# Fitting a nanobody to a helix-turn-helix regulator

A leucine stood out at the end of a short helix, just past two alanines and just before an asparagine-bearing loop. It belonged to the target, a helix-turn-helix transcriptional regulator from Flavobacteriales. All structures and binding outcomes here were computed, and none was measured.

Target sequence: MVDKIDFQKALGRRIKDLRETKNVSQAELAALCNFEKSNMNRIESGKTCPSSYTLYKISTALEVKLSEVTSVIS

Starting nanobody: EVQLVESGGGLVQPGGSLRLSCAASDYISNFDLAGWYRQAPGKGREFVAAIFRDGEAAYADSVKGRFTISRDNSKNTVYLQMNSLRAEDTAVYYCAARLSIGSRLPYWGQGTQVTVSS

Here is the predicted structure of the unmutated complex.
Amino acid sequence: MVDKIDFQKALGRRIKDLRETKNVSQAELAALCNFEKSNMNRIESGKTCPSSYTLYKISTALEVKLSEVTSVIS
Amino acid sequence: EVQLVESGGGLVQPGGSLRLSCAASDYISNFDLAGWYRQAPGKGREFVAAIFRDGEAAYADSVKGRFTISRDNSKNTVYLQMNSLRAEDTAVYYCAARLSIGSRLPYWGQGTQVTVSS
Repeated sequence: MVDKIDFQKALGRRIKDLRETKNVSQAELAALCNFEKSNMNRIESGKTCPSSYTLYKISTALEVKLSEVTSVIS
Repeated sequence: EVQLVESGGGLVQPGGSLRLSCAASDYISNFDLAGWYRQAPGKGREFVAAIFRDGEAAYADSVKGRFTISRDNSKNTVYLQMNSLRAEDTAVYYCAARLSIGSRLPYWGQGTQVTVSS
């Protein structure tokens, strides 16, 4: 079982990697998802565990499948 | 089909101001998000500002405090007021929009040139 903190860090890094691959800034992704930029930074830094709906919004904004966002555990 | 047409670009000195307009062929009250992007020569397209249906706005850090996005639903127009312009603001500015959350921004204008030069 992966610890919650380790899970949050892996998820945040995955989101950041996908965002950067799509050439999208944190400010843009936050705007597309209707978030404060600070909330986007906390998610990417692994300091919070985003809801499934938050992950859906992120996946849609980045034009990736939700499964690509959550593919953090092998 | 939504069509977006930008206007208001031009040549301005450093420290000057311009106001860009984006006229829409559909009611802008239907847009979930409308905004501005820019692309300088040899660079990728950069997010500038966005305004939500409820009127809340978001800005890139590089323009916060100098640029203001607004909308006028009666004129079907989104505006970008650009103050304290700098040479690094030189770019083609594009208006972009979406009708519903869940897609990036499917509708784009043709762009308007802003040049900041002494």

Numbering ran sequentially along each chain, without an antibody scheme. Every mutation was made in the nanobody, and each mutant was compared with the parent, the best design up to that point. The starting design had no dependable docked position.

## 1. Positions 56, 98 and 102

The mutant p.Glu56Gln + p.Arg98Ile + p.Gly102Thr underperformed in silico. It removed one charge each from CDR2 and CDR3, but neither it nor the parent docked convincingly, so contacts offered no explanation.

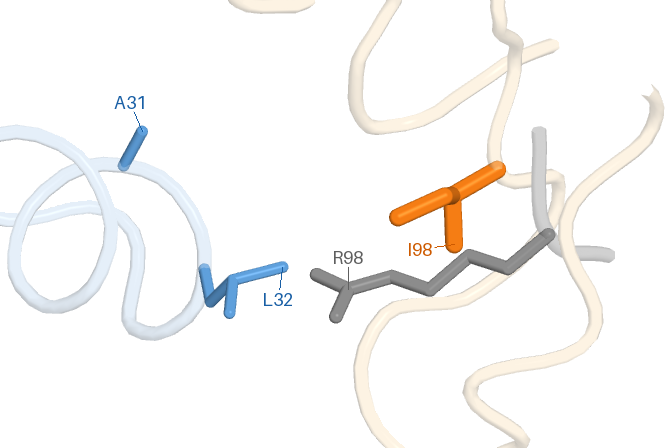
The p.Arg98Ile site near target Ala31 and Leu32, with the old side chain gray, the new one orange and target residues blue. The close-ups each come from a single predicted structure, whose polar contacts are dashed; the discussion ignores those that don't recur across predictions.

## 2. Positions 33 and 102

With p.Leu33Tyr + p.Gly102Ala, the modelled interaction got weaker. Both residues grew, in CDR1 and CDR3 respectively, and the placement stayed uncertain.

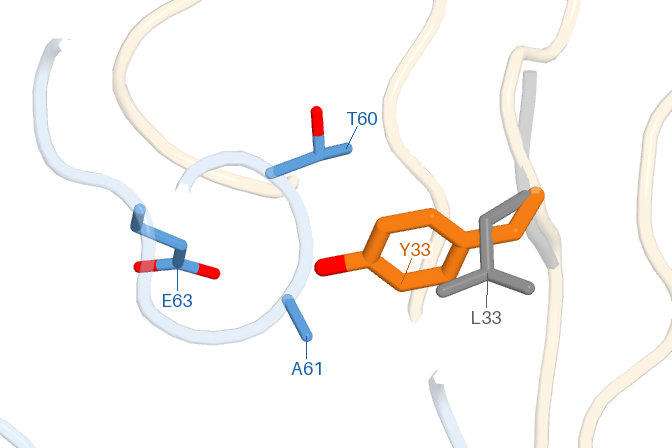
The p.Leu33Tyr site near target Thr60, Ala61 and Glu63, with the parent overlaid on the new pose.

## 3. Positions 103, 104 and 105

Introducing p.Ser103Leu + p.Arg104Asp + p.Leu105Arg also weakened the modelled interaction. This reversed one CDR3 charge and replaced the neighbouring hydrophobic side chain with a positive one, without yielding reliable contacts.

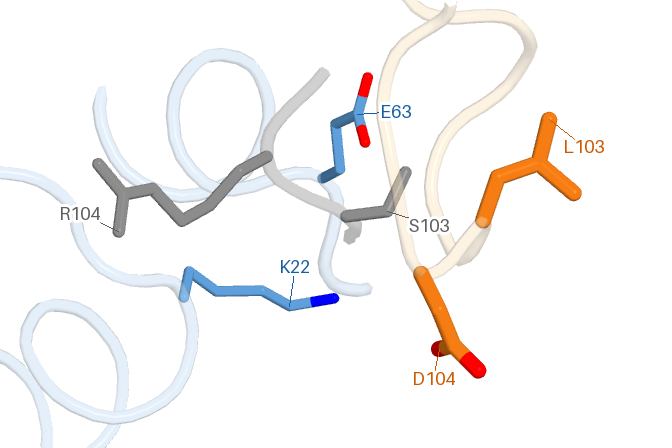
The p.Arg104Asp and p.Ser103Leu sites near target Lys22 and Glu63, with the parent overlaid on the new pose.

## 4. Positions 33, 98 and 105

The combination p.Leu33Gly + p.Arg98Lys + p.Leu105Ile fell behind the parent in silico. Two conservative CDR3 swaps accompanied the loss of a CDR1 side chain, and docking remained unresolved.

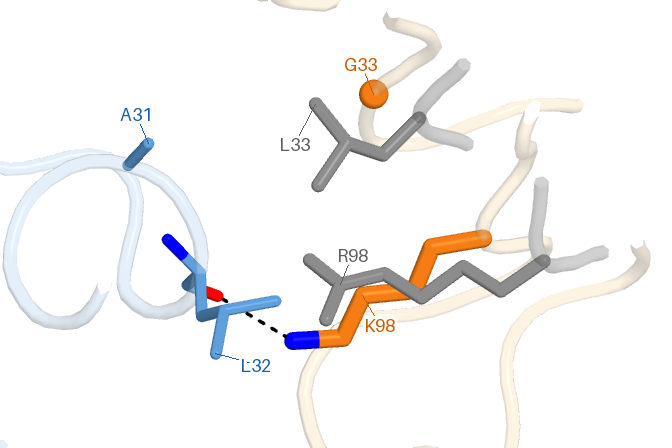
The p.Arg98Lys and p.Leu33Gly sites near target Ala31 and Leu32.

## 5. Position 52

On its own, p.Phe52Trp underperformed in silico. A larger CDR2 ring did not help, though without a trustworthy complex the reason was unclear.

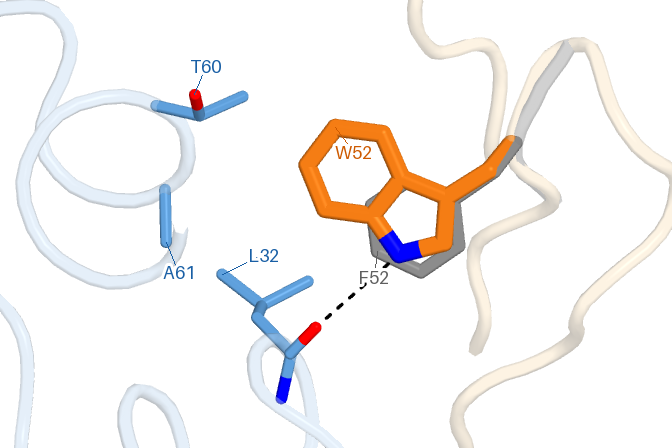
The p.Phe52Trp site near target Leu32, Thr60 and Ala61, with the parent overlaid on the new pose.

## 6. Position 58

After p.Ala58Tyr, the modelled interaction was essentially unchanged. The added CDR2 ring did not settle the docking, and the starting design remained the parent.

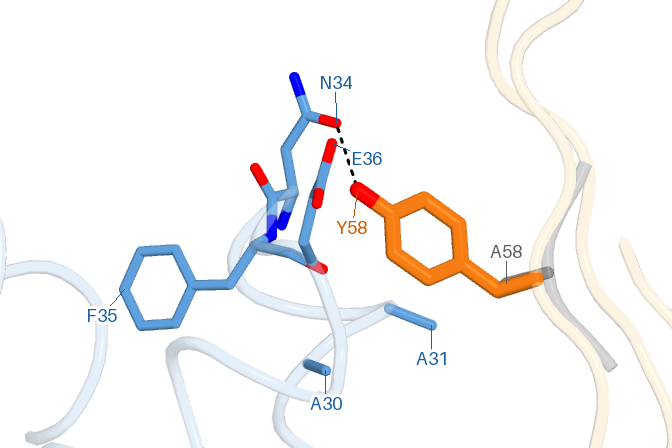
The p.Ala58Tyr site near target Ala30, Ala31 and Asn34 to Glu36.

## 7. Positions 33, 101 and 104

A weaker modelled interaction followed p.Leu33Asn + p.Ile101Leu + p.Arg104Lys. CDR1 became more polar while CDR3 kept its charge, and again there were no firm contacts to interpret.

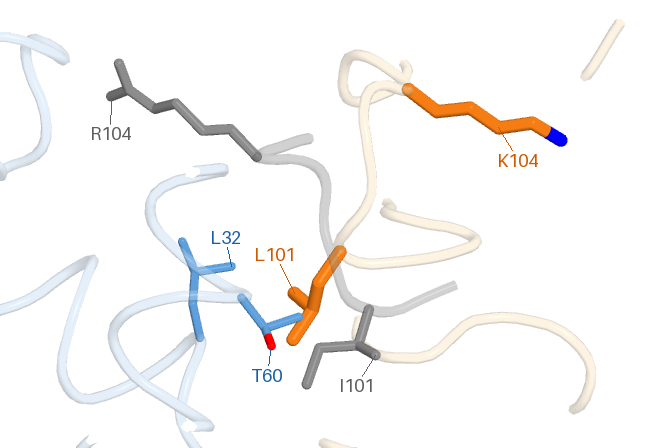
The p.Arg104Lys and p.Ile101Leu sites near target Leu32 and Thr60, with the parent overlaid on the new pose.

## 8. Position 103

The single mutation p.Ser103Gly outperformed the parent in silico and was carried forward. A credible complex emerged, with CDR3 Gly103 just grazing target Leu32, Thr60 and Ala61. Glycine has no side chain and allows unusual backbone angles, so it may have let the loop settle against these helices.

In this new parent, nanobody Leu33, Arg98 and Leu105 all lay against target Leu32, and Arg98 also hydrogen-bonded to its backbone.

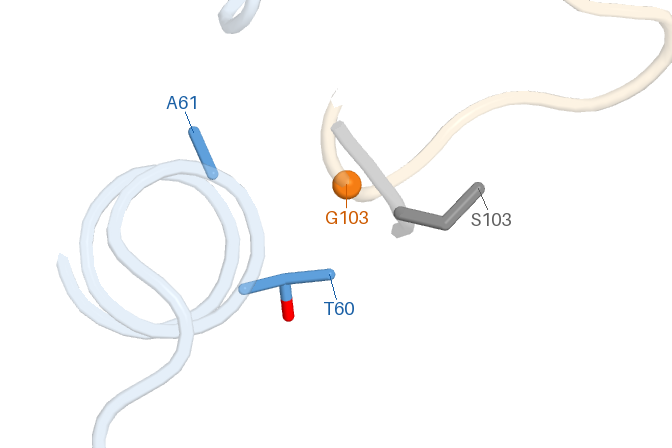
The p.Ser103Gly site near target Thr60 and Ala61.

## 9. Position 52

With p.Phe52Asp, the modelled interaction held about level, and the parent was kept. Phe52 had rested on target Ala31 and Asn34, whereas aspartate only brushed Asn34. Meanwhile, nanobody Arg98 gained a hydrogen bond to that asparagine, perhaps offsetting the lost packing.

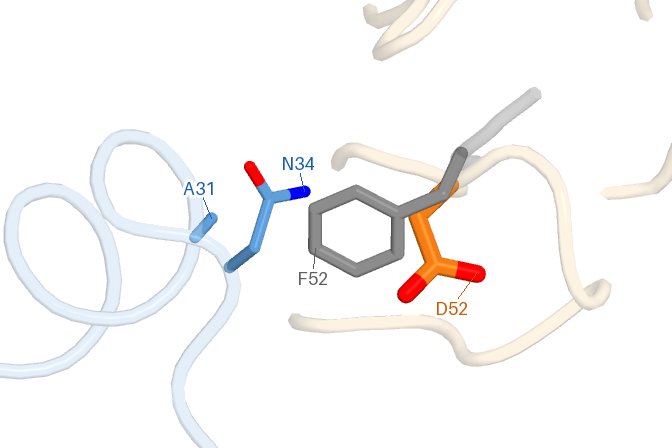
The p.Phe52Asp site near target Ala31 and Asn34.

## 10. Position 105

The modelled interaction got much weaker with p.Leu105His. Leu105 had packed against target Leu32, and the mutant no longer docked reliably. This lone change suggested that the target leucine needed a nonpolar partner here, a role that histidine's polar ring fills poorly.

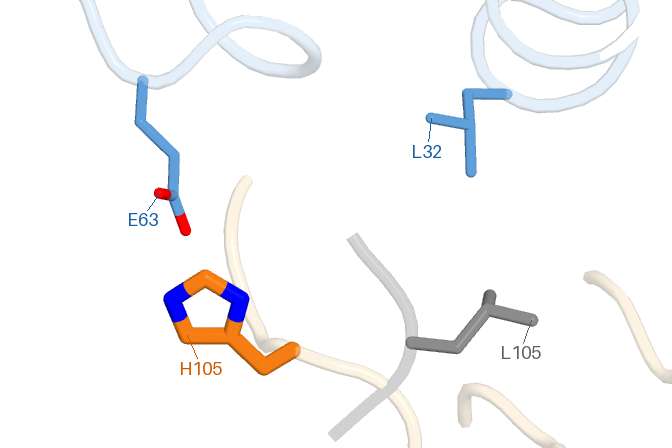
The p.Leu105His site near target Leu32 and Glu63, with the mutant overlaid on the parent's pose.

## 11. Positions 52 and 98

The pair p.Phe52Val + p.Arg98Glu underperformed badly in silico and lost the defined complex. Arg98 had both packed on target Leu32 and bonded to its backbone, and glutamate cannot donate a hydrogen bond to a carbonyl. Since position 52 had tolerated aspartate, the charge reversal was the likelier cause, though it was not tested alone.

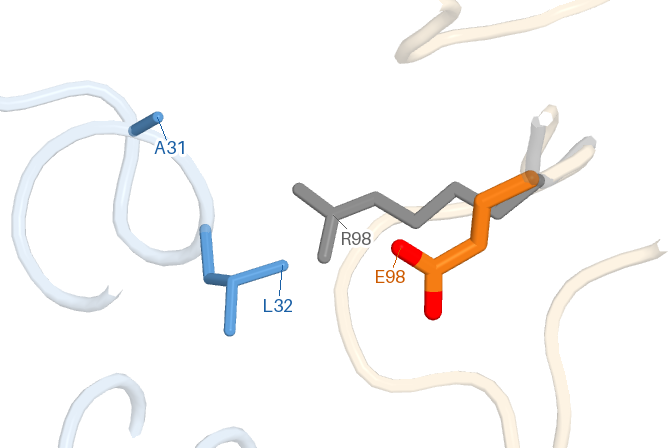
The p.Arg98Glu site near target Ala31 and Leu32, with the mutant overlaid on the parent's pose.

## 12. Positions 33, 52 and 102

With p.Leu33Glu + p.Phe52Tyr + p.Gly102Leu, the modelled interaction weakened sharply and the docking became uncertain. A charge replaced the leucine that had touched target Leu32, and bulk replaced a glycine that had skimmed target Thr60. Either could have been costly, as could the hydroxyl added to the ring by target Ala31 and Asn34.

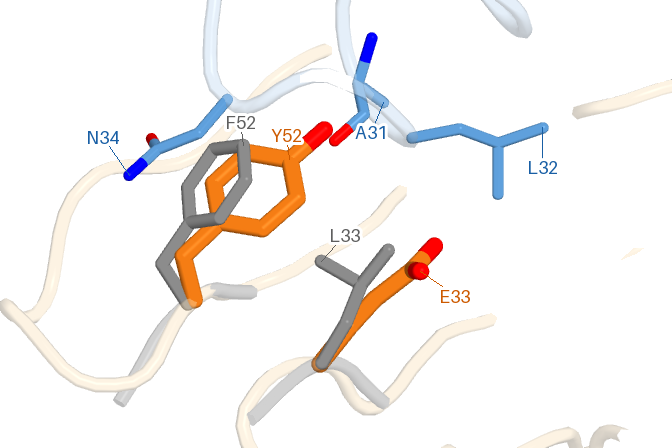
The p.Phe52Tyr and p.Leu33Glu sites near target Ala31, Leu32 and Asn34, with the mutant overlaid on the parent's pose.

## 13. Positions 52, 58 and 105

The modelled interaction got stronger with p.Phe52Leu + p.Ala58Asn + p.Leu105Phe, and this mutant became the parent. Leu52 kept contact with target Asn34 but left Ala31, where Asn58 now packed more fully than alanine had. Phe105 preserved the nonpolar contact with target Leu32.

Nanobody Asp32 and Arg98 both gained hydrogen bonds to target Asn34. The Arg98 bond had also appeared with Asp52, hinting that removing the ring opened access. No single mutation could be credited with the gain.

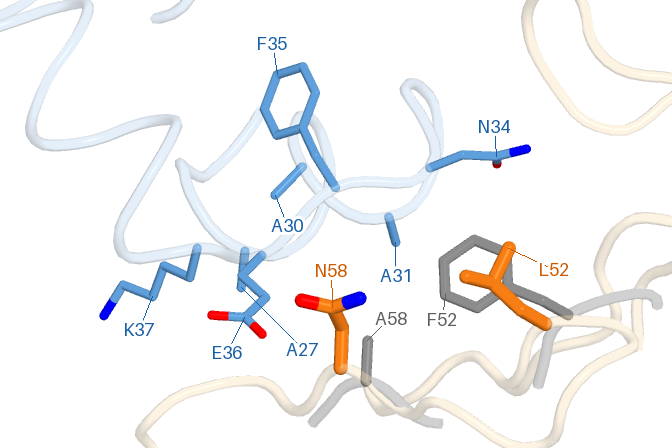
The p.Ala58Asn and p.Phe52Leu sites near target Ala30, Ala31 and Asn34 to Lys37.

## 14. Positions 33 and 104

The mutant p.Leu33Met + p.Arg104Pro fell far short in silico, with no reliable docking. Leu33 had covered target Ala31 and Leu32, while Arg104 had formed a salt bridge with target Glu63 and a hydrogen bond to the Ala61 backbone. Proline could supply neither bond and also restricts a loop, although methionine may have shared the blame.

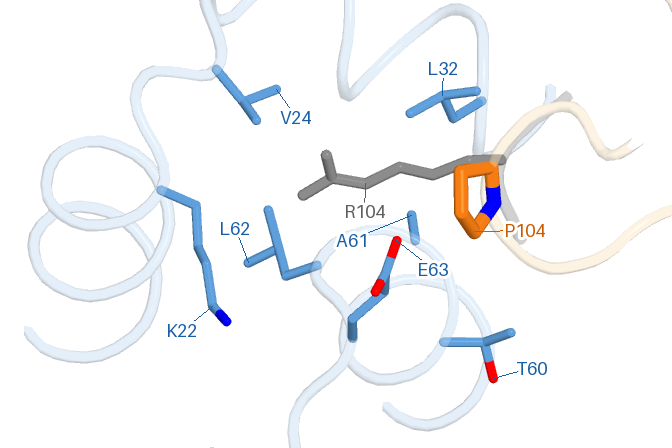
The p.Arg104Pro site near target Lys22, Leu32 and Thr60 to Glu63.

## 15. Positions 52 and 101

The pair p.Leu52Asp + p.Ile101Gly outperformed the parent in silico and replaced it. Asp52 met target Asn34 more lightly than leucine had, and Gly101 gave up isoleucine's packing on target Asn34 and Lys57. Nanobody Asp32 lost its bond to Asn34 too, but Asn58 gained one to the backbone of target Phe35.

Shedding bulk may have let CDR2 sit better against the target loop, though the contacts explained the gain only partly.

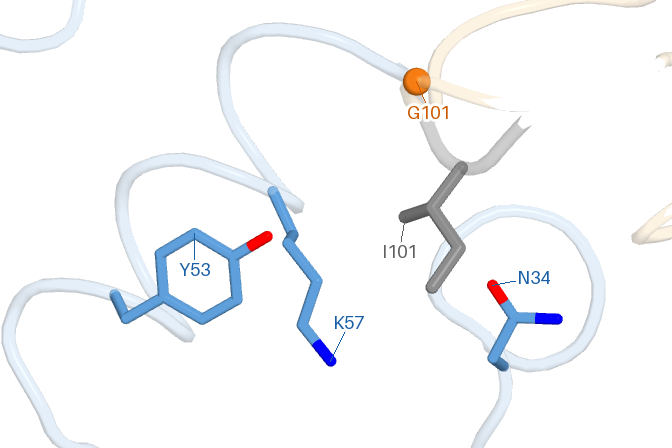
The p.Ile101Gly site near target Asn34, Tyr53 and Lys57.

## 16. Positions 33 and 104

A much weaker modelled interaction came with p.Leu33Phe + p.Arg104Val, and the docking dissolved. Valine could not replace the arginine's bonds to target Glu63 and Ala61, and phenylalanine may have crowded target Ala31 and Leu32. As in mutant 14, the two effects were inseparable.

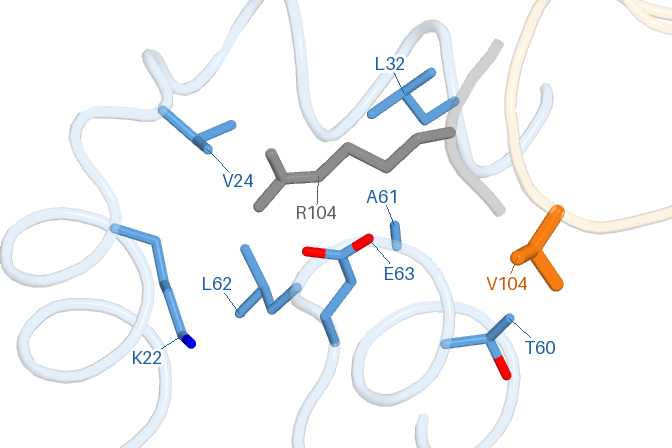
The p.Arg104Val site near target Lys22, Leu32 and Thr60 to Glu63, with the mutant overlaid on the parent's pose.

## 17. Positions 58, 98 and 103

With p.Asn58Tyr + p.Arg98Ile + p.Gly103Leu, the mutant underperformed by a wide margin in silico, although it still docked. Tyr58 kept the packing on target Ala30 and Ala31 but lost the backbone bonds to Phe35 and Lys37. Ile98 only grazed target Leu32, forfeiting the bonds to it and to Asn34.

Leu103 pressed on target Thr60, while nanobody Arg104 lost its bond to target Ala61 and framework Phe47 left target Ala31. Added bulk apparently could not compensate for the missing hydrogen bonds.

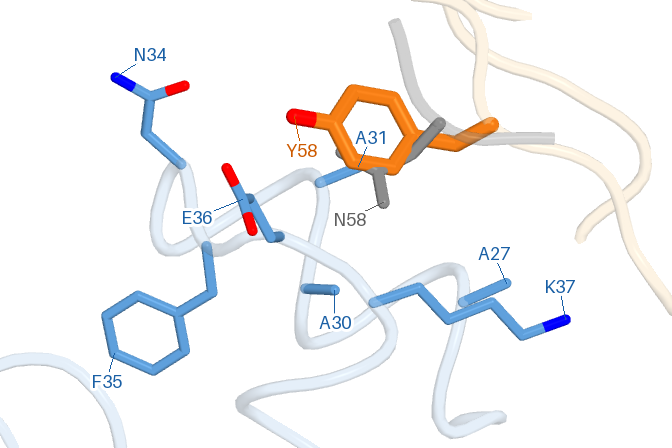
The p.Asn58Tyr site near target Ala30, Ala31 and Asn34 to Lys37.

## The best design

Mutant 15 was the best overall, carrying p.Phe52Asp + p.Ala58Asn + p.Ile101Gly + p.Ser103Gly + p.Leu105Phe. It far outperformed the start in silico, though its predicted interface was only moderately certain.

Final nanobody: EVQLVESGGGLVQPGGSLRLSCAASDYISNFDLAGWYRQAPGKGREFVAAIDRDGEANYADSVKGRFTISRDNSKNTVYLQMNSLRAEDTAVYYCAARLSGGGRFPYWGQGTQVTVSS

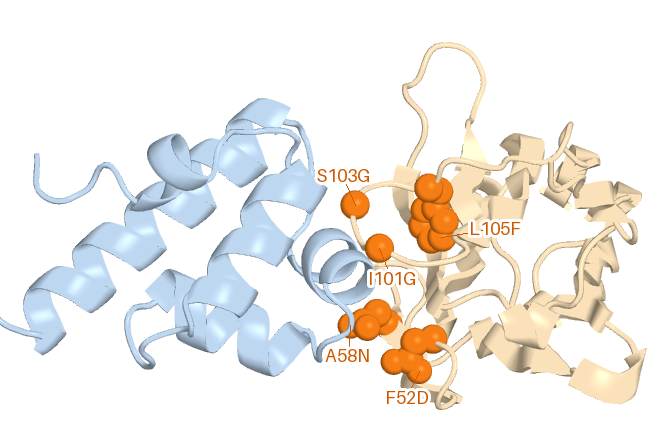
The whole final complex, with the target pale blue, the nanobody pale orange and side chains that differ from the start as orange spheres.

## What this target wants

The predictions favored nonpolar cover for target Ala31 and Leu32, supplied by nanobody Leu33 and by leucine or phenylalanine at 105. Around that patch they favored hydrogen-bond donors: Arg98 for target Leu32 and Asn34, Asn58 for the backbone of target Phe35 and Lys37, and Arg104 for target Ala61 and the charge of Glu63. Glycine was preferred at 103, and smaller residues at 52 and 101 were favored as a pair.

The framework contributed as well. Tyr37 hydrogen-bonded to target Glu28, Phe47 packed on target Ala27, Glu28 and Ala31, and Asp61 formed a salt bridge with target Lys37. Nanobody Glu56 remained near the like-charged target Glu36, a possible liability never tested alone.

The models argued against histidine at 105, bulk at 102 or 103, and replacing Leu33, Arg98 or Arg104. Only the histidine warning rested on a single mutation, and the others came from combinations.